# A nanobody against ribosome maturation factor RimP

An arginine on a helix of RimP, a ribosome maturation factor from Thermoproteaceae, stands out at this site: it forms salt bridges with both CDR1 and CDR3 of the starting nanobody.

Target sequence, possibly a single domain: MLLGLCLTRSILDYRPVAFLKSWGPYAKLTAVSGRSMYVRVLEGPCVGVSREVALSLYPYYGWGRMEIEAEFGVEPANPPKAVRAVMRVPFGISEAVVRRQLEGFPLYEGSVALEYLEHVEFGEVVHVEPHPGAVLVHETRLRLVEIPVEDDAVVFRIG

Starting nanobody: QVQLVESGGGLVQAGGSLRLSCAASGFTDRVWRMEWYRQAPGKEREGVALIDRGGHGTRYADSVKGRFTISRDNAKNTVYLQMNSLKPEDTAVYYCNVDVFISATLVEYYWGQGTQVTVSA

Every structure and every gain or loss in binding here is a computed prediction, unconfirmed by measurement. Numbering is sequential along each chain and follows no antibody scheme.

The arginine is target Arg51, paired with binder Glu35 and Asp99. Binder Trp32 lies against a largely nonpolar patch that includes target Tyr14, Ala113 and Phe122, while the framework meets the target loop around Tyr60. Each mutant is made from the template, the best design so far.

## CDR1, CDR2 and the Phe122 patch

Gly54Met is computed to be neutral. Glycine has no steady contact, and methionine only grazes target Ser111, Phe122, Gly123 and Ile147 in a shifted pose, probably burying too little surface to matter.

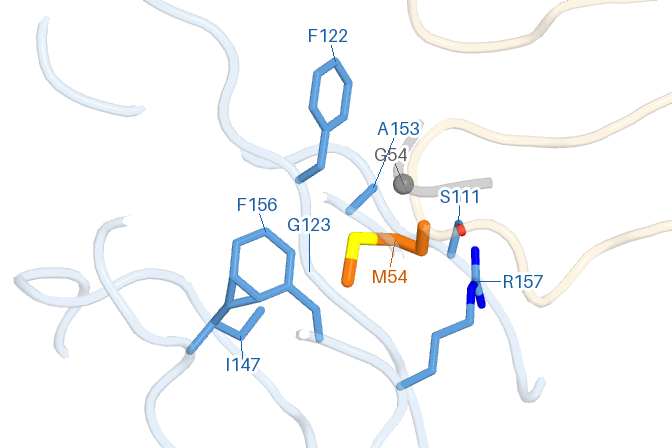
Gly54Met near target Ser111, Phe122 and Ile147, with the old side chain gray, the new one orange and target residues blue. Here and below, any dashes link polar atoms that lie close in one sampled model; only those that persist from model to model count as bonds in the text.

Arg30Lys, Gly54Pro and Leu106Met together leave predicted binding about level. Lysine loses arginine's hydrogen bond to the target Val120 backbone, and the other new residues only brush the surface. Binder Ala104 gains a backbone hydrogen bond with target Ile11 as the pose shifts, which may offset the loss.

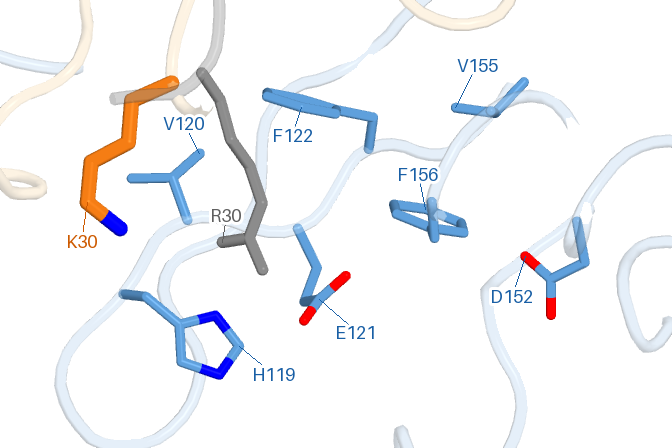
Arg30Lys beside target His119, Val120 and Phe122.

## CDR2 and the far end of CDR3

Asp52Leu with Tyr109Gly is computed to be strongly unfavorable, and no reliable pose emerges. In the template, Asp52 hydrogen-bonds to target Ser111, while Tyr109 bonds to target Asp13 and rests against Leu7 and Arg51. Neither replacement can make those side-chain bonds, though their separate costs are unknown.

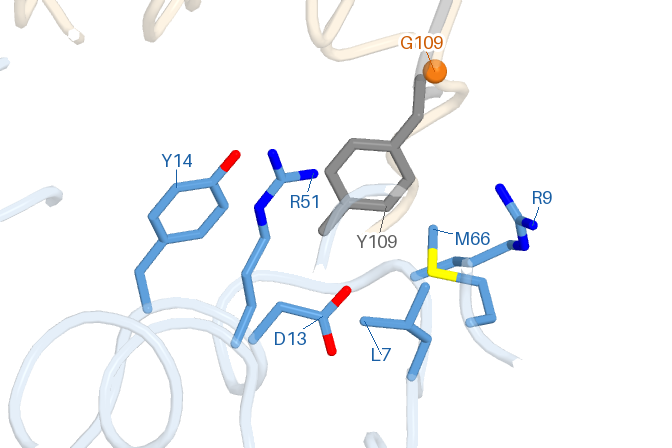
Tyr109Gly laid onto the template's pose, near target Leu7, Asp13 and Arg51.

The mutant combining Asp52Phe, Arg53Tyr and Tyr109Leu is also predicted to be highly unfavorable. It has no dependable pose, removes the same hydrogen-bonding groups and alters a contact with target Phe122. Both this mutant and the previous one make binder position 52 hydrophobic, a possible shared cause.

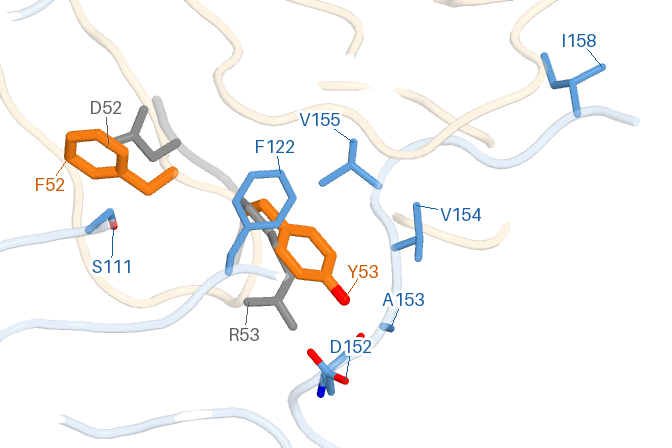
Arg53Tyr and Asp52Phe with target Ser111, Phe122 and Asp152.

Tyr109Arg alone makes little computed difference. Arginine loses the bond to target Asp13 but still lies against Arg51 despite their like charges, and the shifted pose pairs binder Arg53 with target Asp152. Tyrosine therefore seems replaceable, at least by another long, polar side chain.

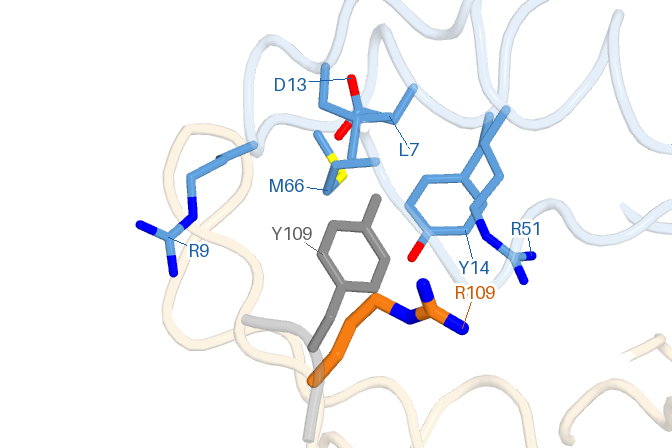
Tyr109Arg among target Leu7, Asp13 and Arg51.

For Val107Glu, the computed effect is sharply unfavorable. Valine shares a backbone hydrogen bond with target Arg9 and nestles against Ser10 and Tyr14, whereas the mutant cannot be placed reliably. Burying a carboxylate near target Asp13 is a plausible penalty.

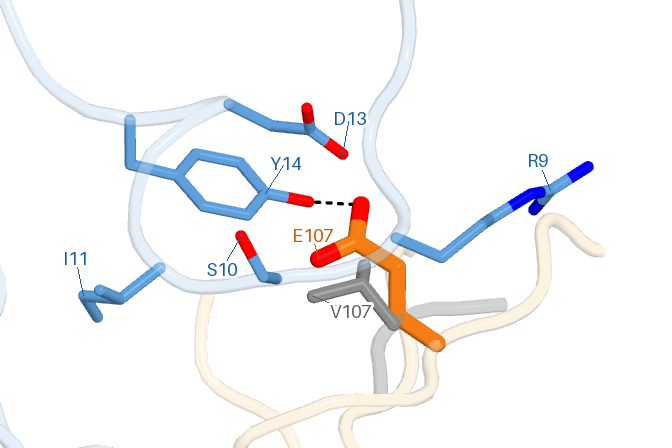
Val107Glu near target Arg9, Asp13 and Tyr14.

## The nonpolar patch and its rim

Arg53Trp, Phe101Met and Leu106Asp are together computed to be favorable, and this mutant replaces the starting design as the template. Tryptophan keeps the contact with target Phe122 and extends to Ala153 and Val154. Flexible methionine retains target Tyr14 and Val120 and adds Ala113, while binder position 106 stays peripheral. Broader nonpolar packing may explain the gain, but the changes are not separated and the pose also moves.

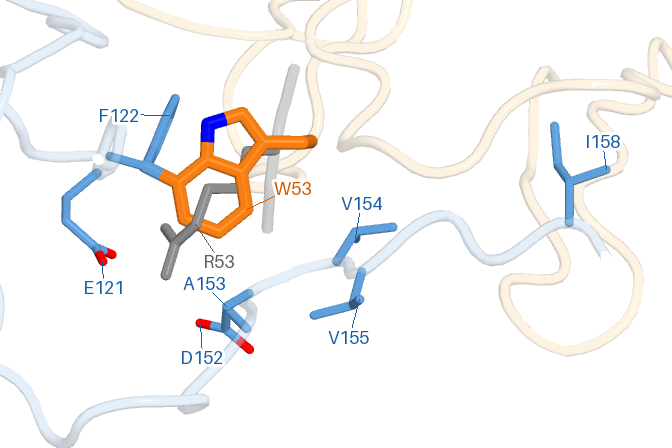
Arg53Trp beside target Phe122, Ala153 and Val154.

Phe27Trp comes out neutral in the prediction. Neither ring holds a steady contact with the target, so the extra bulk appears to go unused.

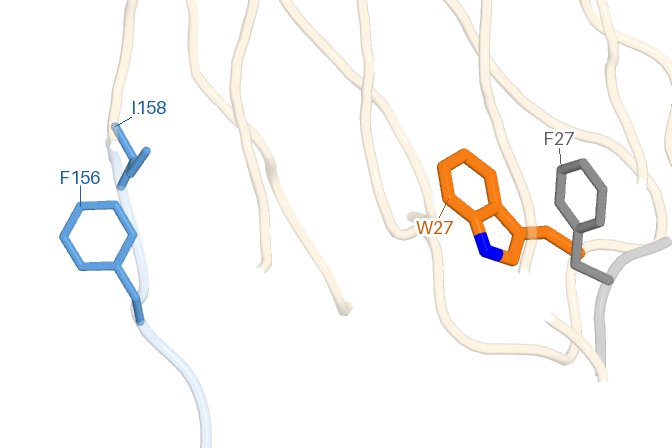
Phe27Trp with target Phe156 and Ile158.

Pairing Trp53Arg with Gly54Ser leaves computed binding much the same. The restored arginine keeps target Phe122 but gives up Ala153 and Val154, and serine skims Ser111. Tryptophan thus seems unnecessary for matching the template, at least with serine next door.

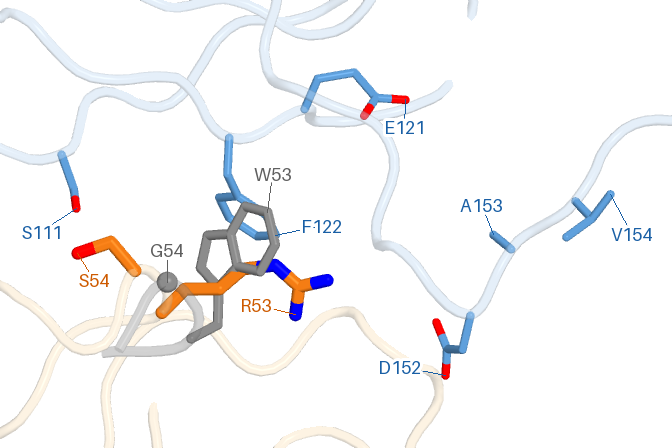
Trp53Arg and Gly54Ser near target Ser111, Phe122 and Val154.

Met101Leu with Val107Thr is computed to be neutral. Leucine trades target Ala113 for Phe122. Threonine, branched like valine, preserves the backbone bond with target Arg9 and adds a hydrogen bond to the Ser10 backbone. Similar size and shape probably make both tolerable.

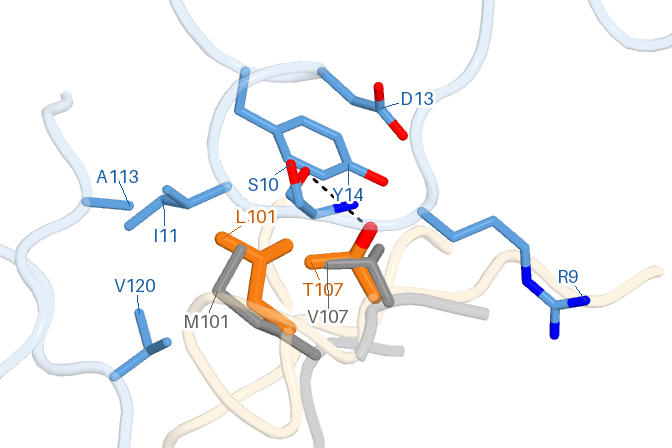
Val107Thr and Met101Leu with target Arg9, Ser10, Tyr14 and Val120.

On its own, Gly54Ser is predicted to be favorable and joins the template. Glycine only grazes target Phe122 and serine only grazes Val154, so direct contacts do not explain the gain. Serine may instead restrain the loop, since binder Trp53 now hydrogen-bonds to target Ser111 and reaches Gly123. The neutral result with Arg53 and Ser54 suggests that tryptophan contributes in this setting.

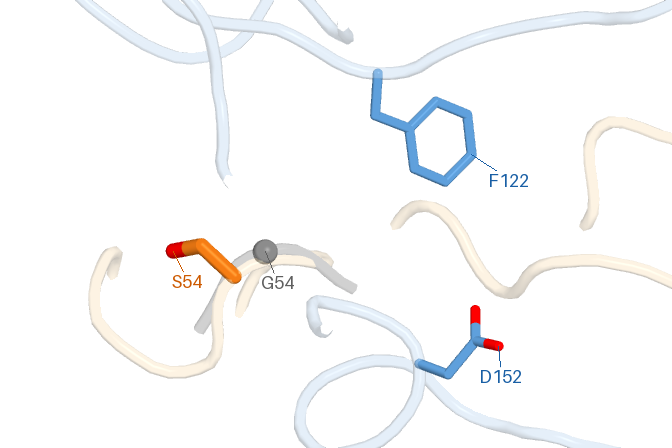
Gly54Ser near target Phe122 and Asp152.

## CDR3 and the neighboring framework

Glu46Trp, Asn97Asp and Met101Trp in combination are computed to be strongly unfavorable. Each looks productive locally: Trp46 settles against target Tyr60 and Tyr61, Asp97 turns a hydrogen bond with target Arg51 into a salt bridge, and Trp101 exchanges target Ala113 for Ser10 and Ile11. Contacts with target Val154 and Val155 disappear elsewhere, but that hardly accounts for so large a decline.

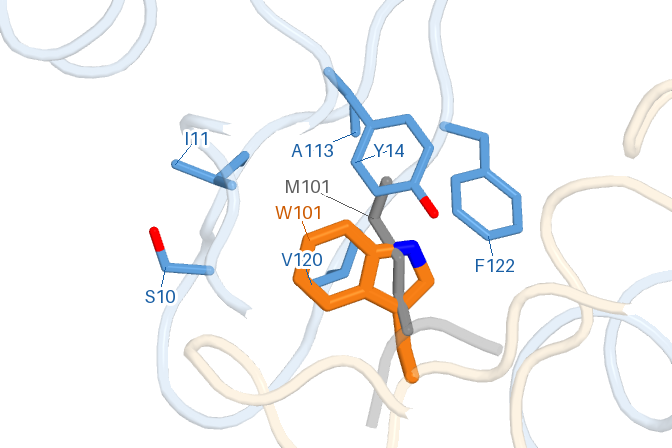
Met101Trp among target Ile11, Tyr14, Val120 and Phe122.

The prediction for Val107Tyr is unfavorable. Tyrosine reaches target Arg51 and hydrogen-bonds to Asp13, but valine's backbone bond with Arg9 is lost. The larger ring seems to displace the binder, whose Glu35 also loses its salt bridge to target Arg51.

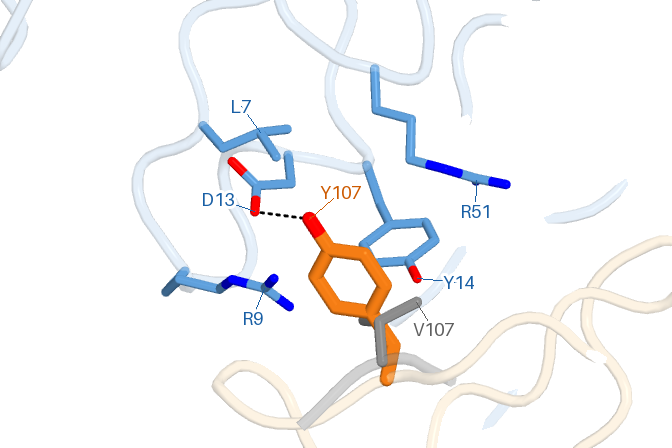
Val107Tyr with the old binder laid onto the new pose, near target Arg9, Asp13 and Arg51.

## The loops around Glu121 and Tyr14

Together, Arg30Ser, Trp53Tyr and Ala104Asp are computed to be very unfavorable, leaving no trustworthy pose. Serine cannot keep the salt bridge that Arg30 now makes with target Glu121, and tyrosine may not reproduce tryptophan's fit at target Ser111 and Phe122. Aspartate puts a charge where alanine touches target Ile11 and Glu115, which could be repulsive. Any of these may contribute.

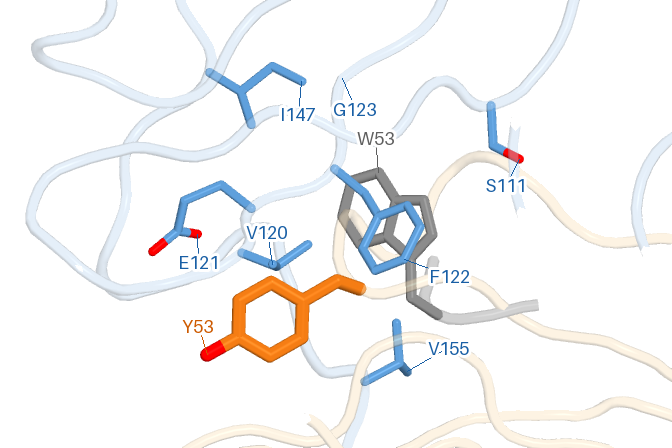
Trp53Tyr beside target Ser111, Phe122 and Gly123.

Arg30Tyr has essentially no computed effect. The salt bridge to target Glu121 disappears and contact with Phe122 becomes faint. Losing that bridge alone is therefore unlikely to explain the previous mutant.

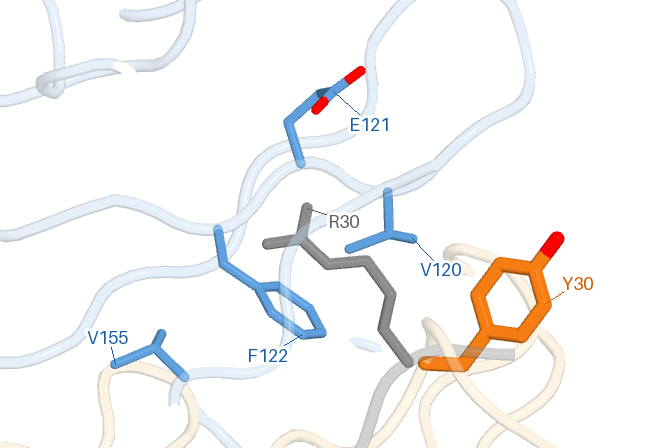
Arg30Tyr near target Glu121, Phe122 and Val155.

Phe27Leu with Asp99Ile is computed to be strongly favorable and becomes the template. Leucine drops phenylalanine's contact with target Ile158. Isoleucine gives up aspartate's hydrogen bond to target Tyr14 and salt bridge to Arg51, but stays against the Tyr14 ring. A nonpolar side chain may suit this spot by avoiding the cost of stripping water from a carboxylate. Target Arg51 meanwhile keeps binder Glu35 and gains a hydrogen bond from binder Tyr37. Neither change is tested alone, so the credit belongs to the pair.

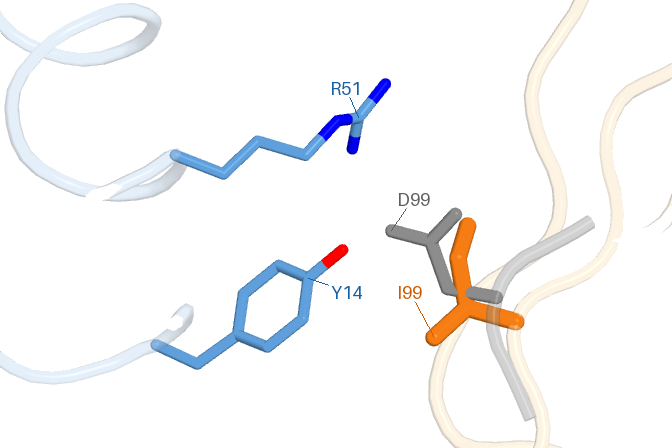
Asp99Ile with target Tyr14 and Arg51.

## The whole interface

The best design carries Phe27Leu, Arg53Trp, Gly54Ser, Asp99Ile, Phe101Met and Leu106Asp. Its predicted binding is far more favorable than that of the starting nanobody, and its interface is modelled with confidence.

Final sequence: QVQLVESGGGLVQAGGSLRLSCAASGLTDRVWRMEWYRQAPGKEREGVALIDWSGHGTRYADSVKGRFTISRDNAKNTVYLQMNSLKPEDTAVYYCNVIVMISATDVEYYWGQGTQVTVSA

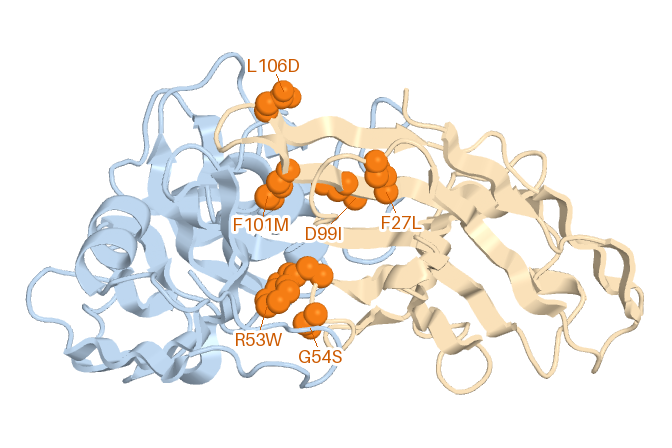
The final complex, with the target pale blue, the binder pale orange and side chains that differ from the start as orange spheres.

The predictions favor nonpolar cover over target Tyr14, Ala113, Val120 and Phe122. The binder supplies it with tryptophans at 32 and 53, isoleucine at 99 and a medium-sized residue such as methionine or leucine at 101. Serine at 54 is favored beside Trp53. Polar contacts surround this core: binder Glu35 and Tyr37 meet target Arg51, binder Arg33 meets target Glu52, and binder Asp52 meets target Ser111.

The predictions also favor compact residues where backbones pair, with binder Ala104 against target Ile11 and valine or threonine at binder 107 against target Arg9. The framework adds backbone bonds to target Tyr60 and Gly62, while binder positions 27, 30 and 109 tolerate some variation. Glutamate and tyrosine at 107 are the clearest things to avoid. Hydrophobic residues at 52, tryptophan at 101 and aspartate at 104 are also suspect, though each is seen only alongside other changes.